# Reviewing a minibinder against a Bacteroidota dehydratase

The starting design is an 82-residue minibinder that lays a strand, a loop and a helix against 3-hydroxymyristoyl/3-hydroxydecanoyl-(acyl carrier protein) dehydratase from Bacteroidota. Every structure and binding outcome here is a computed prediction, not a measurement.

Target sequence, possibly one domain of the protein: MTPPITHLPSVMSLIPQRPPMVMVDALLSYTATTGAAGLTIAADNLFVQNGQLQEAGVVEHIAQSIALYKGYYYYLQHQPAPMGYIGSIKRMSIYALPEVGATLITELSIIQEFMGVTLVKVRTTLGEELIAEGEMKTVIAESIDK

Starting design: MAKKKKVKLDIDKEIVPPTVEAVEKSIEEVIKGEIPKSSSGIGFFGGGLALVNFIKDPKKRKEILDAYREEAKYNEEKYVKR

Folding the sequences together gives this model.
């Protein structure tokens, strides 16, 4: 399978989360240093209150977008994805809460990768509207055992 | 729509494996109204846990915290304890 991947069971096969915690529904693009993930916000989404995706849901979507990118990396290597950690969240800003029915796109860029630690820059948009941006540092569990 | 919400989050955390124990400790911090002091990896311990206190409905907060607990149990059995 190759991006765009929009078949939800295929997307779910690339991340460790299970319903109701699934906060990505598409891998839209993938390169060695960039990717894009999507989420259409359902009315019954775990993180929706009063018709809006709450702040926790925006950050969870961002985290799972990175997980989806990493899951696809290991899929291409014909390897099971190892456990990964979020080591830090840097300068994360949330500017708006998107409404039910909106489709979020999160673009990510690998800024640095060294010894199982990945620094990722993210931007989440709704059309042209900037919803959130920031950086996350992630760590894979196997690198910790090195 | 609506550019009226501004939240800044800057979390520099102790890196811990996302065991059930670690997730429960973070949930205790959230129940106390705190930002968790440790984090988990992508996939086990959600990045959103730090912001659950922005959700004003306590029933919704509990629902979300329970979902994080269930994910931790599943992932501990699958990835940590095997």
């Amino acid at each position: 399978m190759t991006p765009p991947i929009t078949h939800l069971p295929s997307v779910m096969s690339l991340i460790p989360q299970r319903p109701p915690m699934v906060m990505v529904d598409a891998l839209l693009s993938y390169t060695a240093t960039t990717g894009a993930a999507g989420l259409t916000i359902a009315a019954d989404n775990l993180f929706v209150q009063n018709g809006q995706l709450q702040e926790a849901g925006v950050v969870e979507h961002i985290a799972q977008s990175i997980a989806l990118y990493k899951g696809y990396y290991y899929y291409l290597q014909h390897q099971p994805a190892p456990m990964g950690y979020i080591g830090s969240i840097k300068r994360m800003s949330i500017y708006a809460l998107p409404e039910v029915g909106a489709t979020l796109i999160t673009e990510l860029s690998i800024i640095q990768e060294f010894m199982g630690v990945t620094l990722v820059k993210v931007r989440t948009t709704l059309g042209e509207e900037l919803i959130a941006e920031g950086e996350m540092k992630t760590v894979i569990a196997e690198s910790i055992d090195k | 729509m609506a550019k009226k919400k501004k939240v800044k989050l800057d979390i520099d955390k102790e890196i811990v494996p996302p065991t059930v124990e670690a997730v429960e400790k973070s949930i205790e911090e959230v129940i106390k109204g705190e930002i968790p002091k440790s984090s988990s990896g992508i996939g086990f311990f959600g990045g959103g846990l730090a912001l659950v206190n922005f959700i004003k409905d306590p029933k919704k907060r509990k629902e979300i915290l329970d979902a994080y607990r269930e994910e931790a149990k599943y992932n501990e059995e699958k990835y940590v304890k095997r």

The binder's first strand pairs with the target's strand region from Ile89 to Ile94. In the binder's central loop, Ser39 hydrogen-bonds to the backbone of target Ile86, while Gly47, Gly48 and Leu51 meet the target helix bearing Glu55 and Glu60. The binder's second helix crosses target loops around Arg18, Met21, Leu46 and Phe47.

Each variant is built from and compared with the working design, the best one so far, which is initially the starting design.

## I11A, D12S, L51W and Y68Q

Binder Ile11 pairs with and packs against target Ile89, and binder Asp12 forms a salt bridge with target Lys90. Binder Leu51 rests on target Glu55, Ala56 and Val59, while binder Tyr68 contacts target Met21, Phe47 and Glu60.

With all four replaced, predicted affinity falls sharply, and the variant cannot be placed reliably on the target. Shrinking three contacting side chains while enlarging a fourth may disturb too much at once, but no single substitution can be blamed.

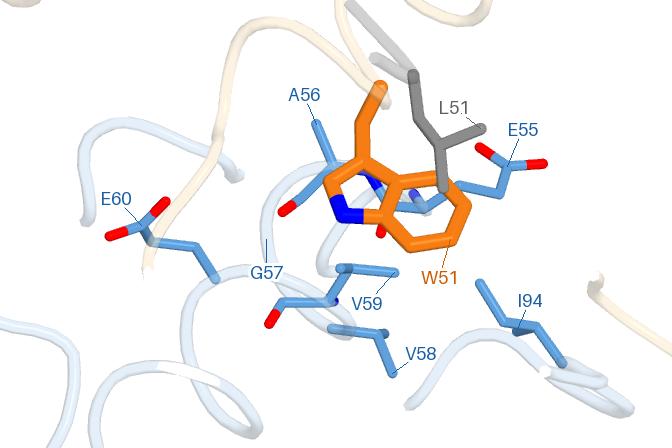
L51W, with the variant laid onto the earlier pose near target Glu55, Ala56 and Val59; the old side chain is gray, the new one orange and the target's residues blue. In every panel, a dashed line is a polar contact in that particular model; the description keeps to bonds found in a majority of the models.

## G48V

The backbone of binder Gly48, in the central loop, hydrogen-bonds to target Glu60. Valine makes the modelled interaction weaker. That bond disappears, Val48 only grazes target Ala56 and Val59, and some packing on target Met21 and Met83 is lost. A branched side chain probably hinders the loop's close approach to the helix.

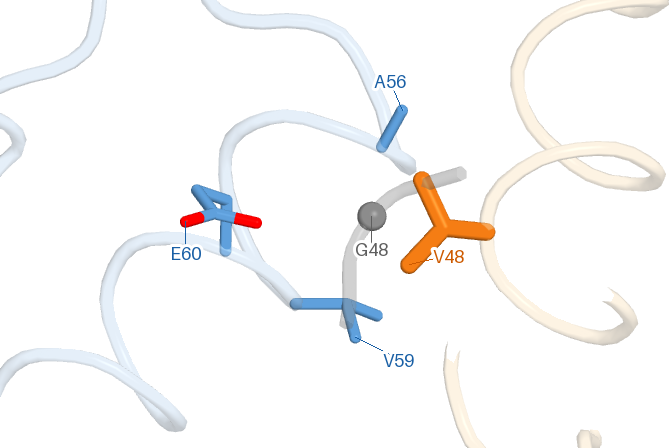
G48V beside target Ala56, Val59 and Glu60.

## K5E

Binder Lys5, just before the strand, brushes target Glu55, Ile94, Tyr95 and Ala96. Reversing its charge leaves predicted affinity about the same. Glu5 packs on target Ser93 and Tyr95, and binder Lys6 gains a backbone bond to target Ile94, suggesting an end that can rearrange at little cost. The substitution is not kept.

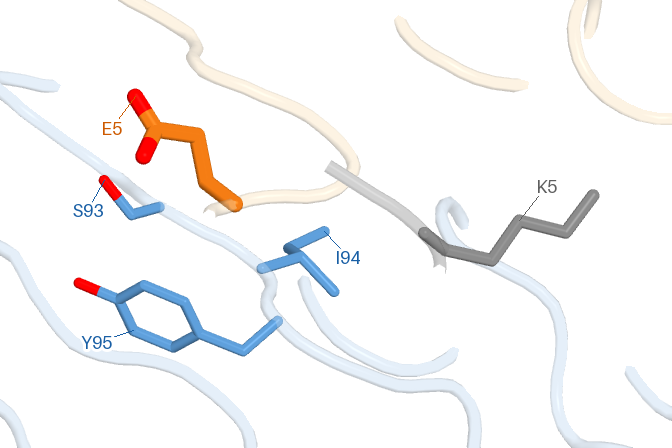
K5E near target Ser93, Ile94 and Tyr95, with the old binder laid onto the new pose.

## K3Q, K60R, A67L and E71P

Binder Lys3 lies against target Glu129. In the binder's second helix, Lys60 hydrogen-bonds to the backbone of target Leu46, Ala67 skims target Pro20, Met21 and Leu46, and Glu71 forms a salt bridge with target Arg18 and touches target Met21.

The modelled interaction gets much weaker. Leu67 packs on target Leu46, but Gln3 has no stable contact, Arg60 loses the hydrogen bond and Pro71 loses the salt bridge. Proline tends to disrupt helices and is a plausible culprit, though it is not tested alone.

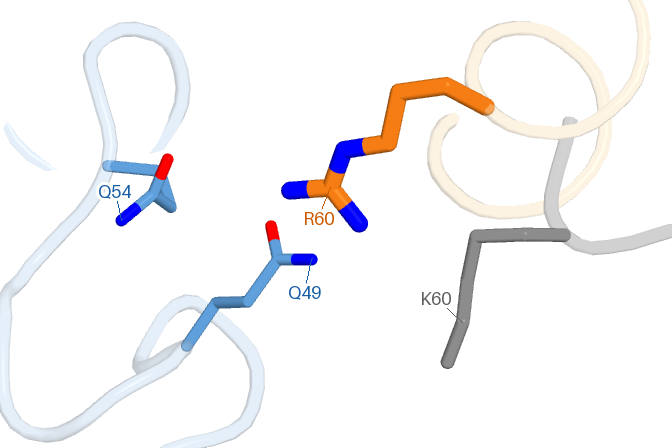
K60R near target Gln49 and Gln54, with the old binder laid onto the new pose.

## S40A

Binder Ser40, in the central loop, has only a glancing contact with target Tyr85. Predicted affinity holds roughly steady with alanine. Ala40 has no consistent partner, so the hydroxyl appears to contribute little. The working design keeps serine.

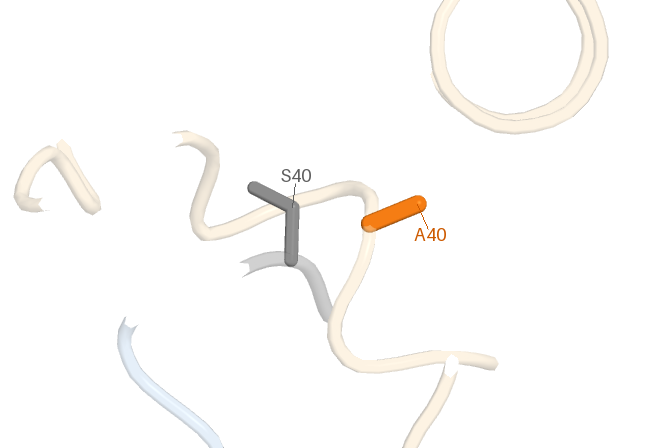
S40A, with the old binder laid onto the new pose and no target residue close enough to draw.

## D12E

Binder Asp12 reaches from the strand to form a salt bridge with target Lys90. With glutamate, one methylene longer, predicted affinity rises, and this variant becomes the working design.

The bridge persists, and binder residues 5 to 7 gain contacts with target Ile94 and Tyr95, while binder Ile15 loses its packing on target Gly87. The extra reach may let the strand settle more comfortably, although the contacts do not establish this.

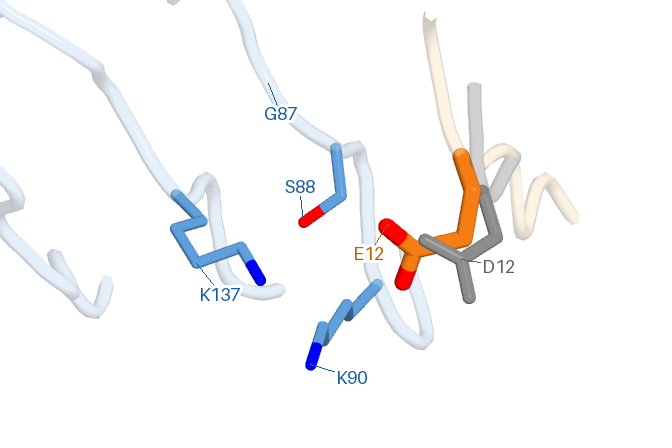
D12E beside target Gly87, Ser88, Lys90 and Lys137.

## M1R, I42F, I64L and A67L

Binder Met1 touches target Glu129, and binder Ile42 sits on target Pro16 and Met83. In the second helix, binder Ile64 packs on target Leu46 and Phe47, and binder Ala67 on target Leu46.

A large fall in predicted affinity follows. Arg1 pairs with target Glu99, and both new leucines reach target Met21, but Phe42 finds no steady partner and the contacts recently gained by binder residues 5 to 7 vanish. Those losses may outweigh the added packing. A67L has now appeared in two much weaker variants, though never alone.

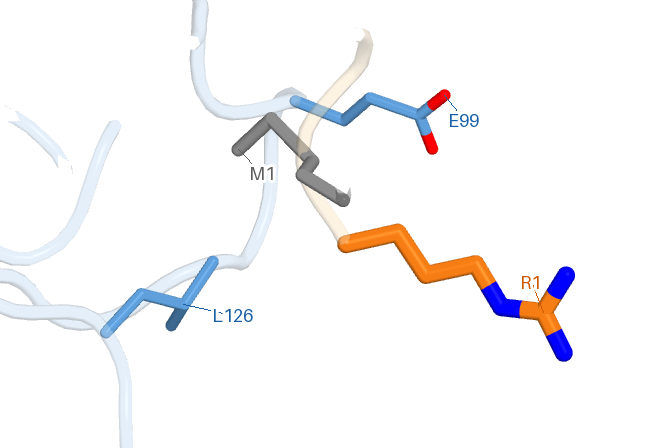
M1R near target Glu99 and Leu126, with the old binder laid onto the new pose.

## K13M, I42W, E71Q and N75L

Binder Lys13 makes a backbone bond with target Gly87, and binder Ile42 contacts target Pro16 and Met83. Binder Glu71 has a salt bridge and a hydrogen bond to target Arg18 and packs on target Met21. Binder Asn75, a turn further along the helix, has no regular partner.

The modelled interaction gets stronger, and all four substitutions enter the working design. Met13 keeps the backbone bond and adds packing on target Ile86. Trp42 lies against target Ala67, Met83, Gly84 and Thr138, pairing its backbone with that glycine. Gln71 gives up the salt bridge but keeps the hydrogen bond to the backbone of target Arg18, and Leu75 covers target Pro16. Greater nonpolar burial is a likely explanation, but the credit belongs to the group.

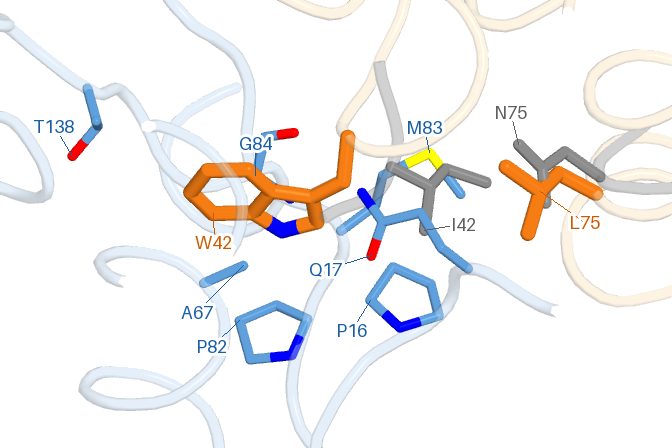
I42W and N75L among target Pro16, Gln17, Ala67, Met83, Gly84 and Thr138.

## K5H, I11L, S39W and I55L

Binder Lys5 lightly touches target Ile94 and Tyr95, and binder Ile11 pairs with and packs on target Ile89. Binder Ser39 hydrogen-bonds to the backbone of target Ile86, and binder Ile55 rests on target Gln54.

Predicted affinity falls. His5 and Leu55 have the same partners as their predecessors, but Leu11 retains only its backbone bond and Trp39 has no stable contact. The salt bridge from binder Glu12 also goes. The changes at positions 11 and 39 are the likelier causes, since each removes an interaction with the target's strand.

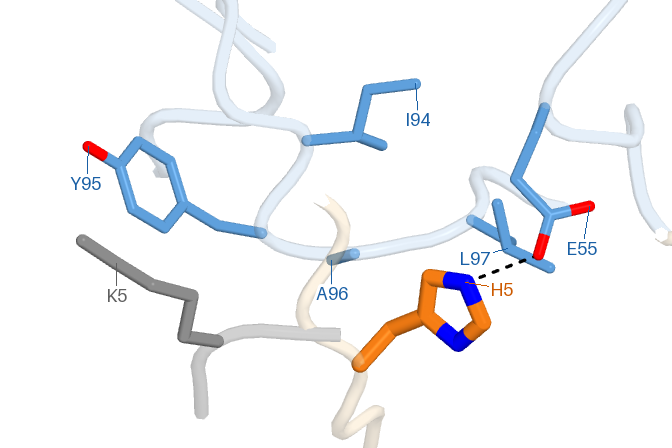
K5H near target Glu55, Ile94 and Tyr95, with the old binder laid onto the new pose.

## E63I

Binder Glu63, in the second helix, packs against target Leu46. Isoleucine produces no clear change in the modelled interaction and is not adopted. Ile63 hardly reaches the leucine, which may be why its greater hydrophobicity brings no benefit. Binder Glu12 loses its salt bridge here too, apparently at little cost.

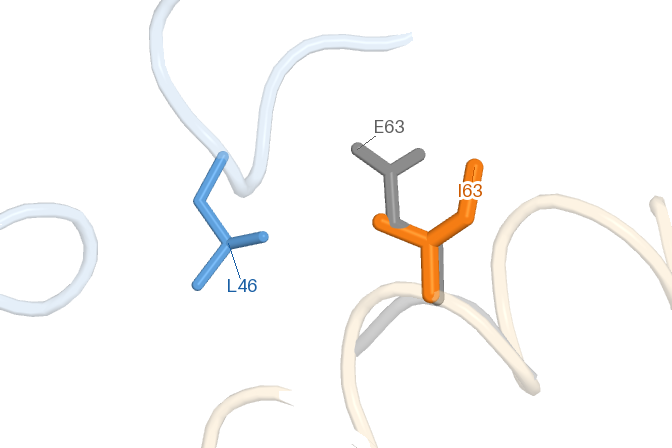
E63I beside target Leu46.

## L9H, M13Q, F54M and I64F

Binder Leu9 and Met13 pack on target Ile89 and Ile86 respectively, and both make backbone bonds across the strand pairing. Binder Phe54 touches target Glu55, and binder Ile64 lies on target Leu46 and Phe47.

Here the modelled interaction gets far weaker. His9 and Gln13 maintain backbone pairing but lose their packing on the isoleucines, while Met54 keeps its contact. Phe64 reaches target Met21, but binder Tyr68 stops packing on target Phe47 and Glu60. Polar side chains on a nonpolar patch and crowding along the helix could both contribute.

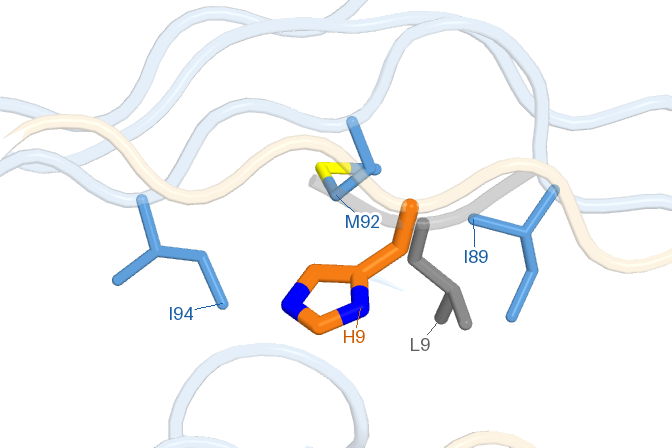
L9H beside target Ile89, Met92 and Ile94.

## I15F

Binder Ile15, just beyond the strand, packs on target Tyr85 and Ile144. Predicted affinity falls when phenylalanine replaces it. The ring touches the same two residues, so the contacts leave the loss unexplained.

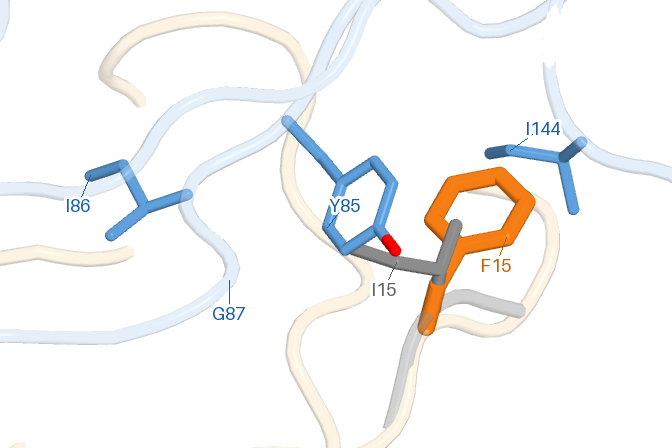
I15F near target Tyr85, Ile86, Gly87 and Ile144.

## S39A

Binder Ser39 hydrogen-bonds to the backbone of target Ile86. Removing its hydroxyl makes the modelled interaction weaker. Ala39 merely brushes target Tyr85 and Ile86, suggesting that the bond helps anchor the loop. Its loss may also have hurt the earlier variant containing S39W.

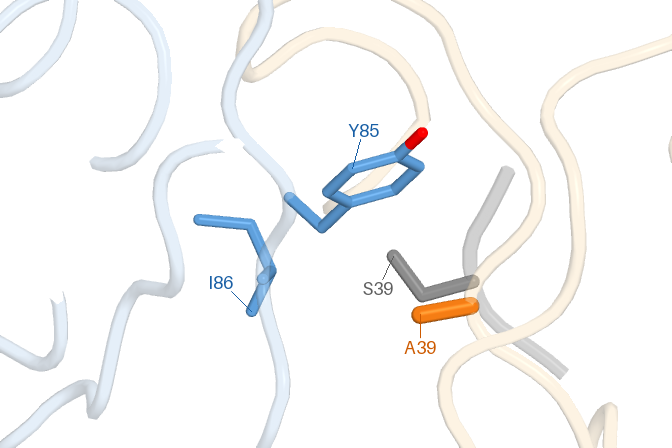
S39A beside target Tyr85 and Ile86.

## K3R, W42Y, Y68R and K78A

Binder Lys3 now has no steady contact, and binder Trp42 lies against target Ala67, Met83, Gly84 and Thr138. Binder Tyr68 packs on target Met21, Phe47 and Glu60 and hydrogen-bonds to that glutamate. Binder Lys78 sits near the similarly charged target Arg18.

The combination brings a fall in predicted affinity. Arg3 grazes target Ala96, Tyr42 stays well packed and Ala78 removes the like-charge pairing. Arg68, however, retains only a faint contact with target Met21, making the lost ring at this position the leading suspect.

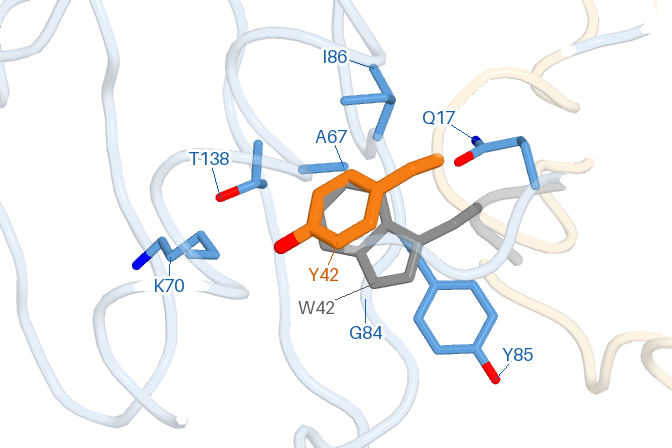
W42Y among target Ala67, Lys70, Gly84, Tyr85, Ile86 and Thr138.

## M1K, L9M, M13F and G48S

Binder Met1 has no consistent partner, while binder Leu9 and Met13 pack on target Ile89 and Ile86. Binder Gly48 sits loosely against target Ala56, Val59 and Glu60 in the working design's model.

The modelled interaction is about as strong as before, and nothing is carried forward. Lys1 pairs with target Glu99, Met9 adds packing on target Met92, Phe13 extends to target Gly87 and Ile89, and Ser48 hydrogen-bonds to target Glu60. Meanwhile, binder Tyr68 loses its bond to that glutamate and binder Trp42 leaves target Met83. Gains and losses may cancel.

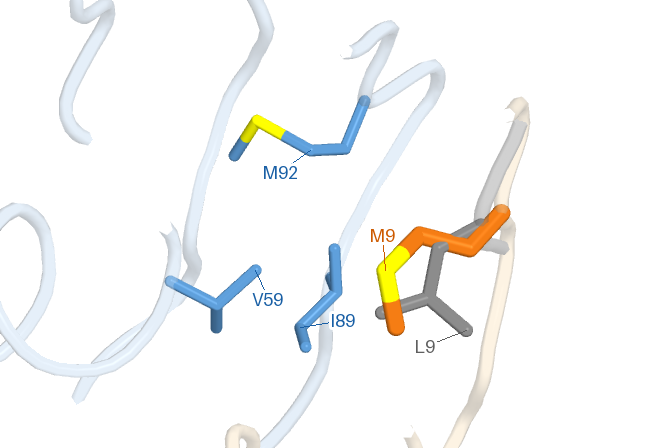
L9M beside target Val59, Ile89 and Met92.

## Y68F

Binder Tyr68 packs on target Met21, Phe47 and Glu60, with a hydrogen bond to the last. With phenylalanine, predicted affinity is essentially unchanged. Phe68 loses the bond but retains all three packing partners, so the ring appears to matter more than the hydroxyl. This fits the weaker predictions for the variants containing Y68Q and Y68R. Tyrosine stays.

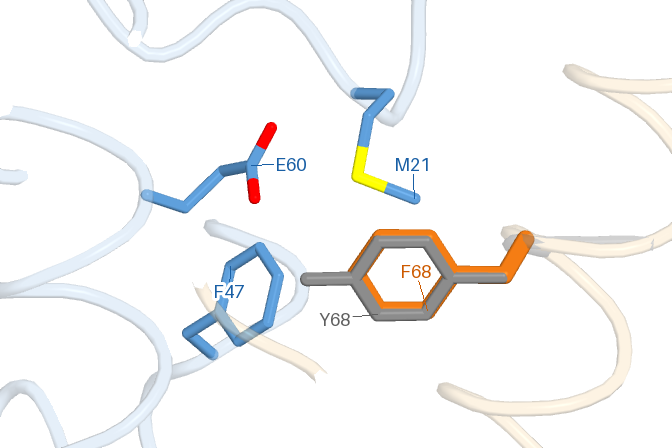
Y68F beside target Met21, Phe47 and Glu60.

## M13Y

Binder Met13 packs on target Ile86 and pairs its backbone with target Gly87. Tyrosine makes the modelled interaction stronger and is kept.

Tyr13 preserves the backbone bond and spreads across target Ile86, Gly87 and Ile89. A flat ring probably suits the space left by a glycine between two isoleucines. Phenylalanine made the same contacts without an overall gain, but its three accompanying substitutions may have masked a benefit.

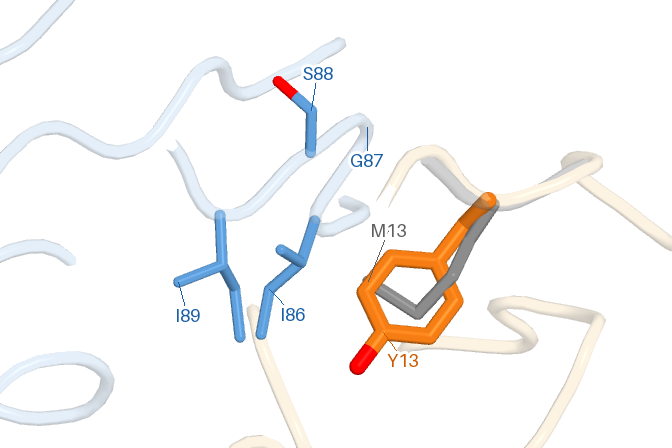
M13Y beside target Ile86, Gly87, Ser88 and Ile89.

## The resulting design

The M13Y variant is the best overall, with predicted affinity far above the start and a confidently modelled interface. Relative to the start, it carries D12E, K13Y, I42W, E71Q and N75L.

Final design: MAKKKKVKLDIEYEIVPPTVEAVEKSIEEVIKGEIPKSSSGWGFFGGGLALVNFIKDPKKRKEILDAYREQAKYLEEKYVKR

Some contacts shift in this model. Binder Phe44 occupies the site around target Ala67, Gly84 and Thr138, leaving binder Trp42 on target Met83. Binder Glu12 packs on target Ser88 and no longer bridges to target Lys90.

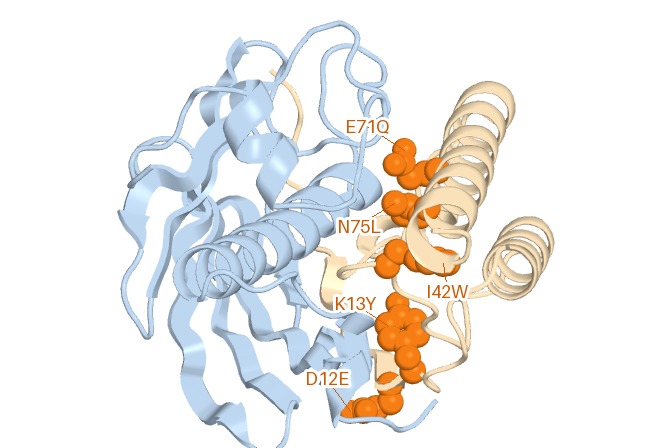
The final complex, with the target pale blue, the binder pale orange and side chains that differ from the start shown as orange spheres.

## What this target wants from a binder

The predictions favor a strand paired along target Gly87 to Ile94, with nonpolar side chains at binder positions 9 and 11 and tyrosine at 13 covering target Ile86 and Ile89. They prefer glutamate to aspartate at binder position 12 and isoleucine to phenylalanine at 15.

In the binder's loop, they favor serine at 39 for its bond to the target backbone and a small residue at 48 beside target Glu60. The best model also places an aromatic ring near target Gly84 and binder Leu51 against the target helix. Along the binder's second helix, the evidence supports a ring at 68 over target Met21 and Phe47, with Ile64 beside it. Binder Trp42, Gln71 and Leu75 are supported only as part of a group.

The clearest things to avoid are valine at binder position 48, phenylalanine at 15 and loss of the hydroxyl at 39. Grouped substitutions also caution against polar residues over the target's isoleucines, proline in the helix and replacing the ring at 68. Extra contacts at the binder's N-terminus are a poor guide to predicted affinity.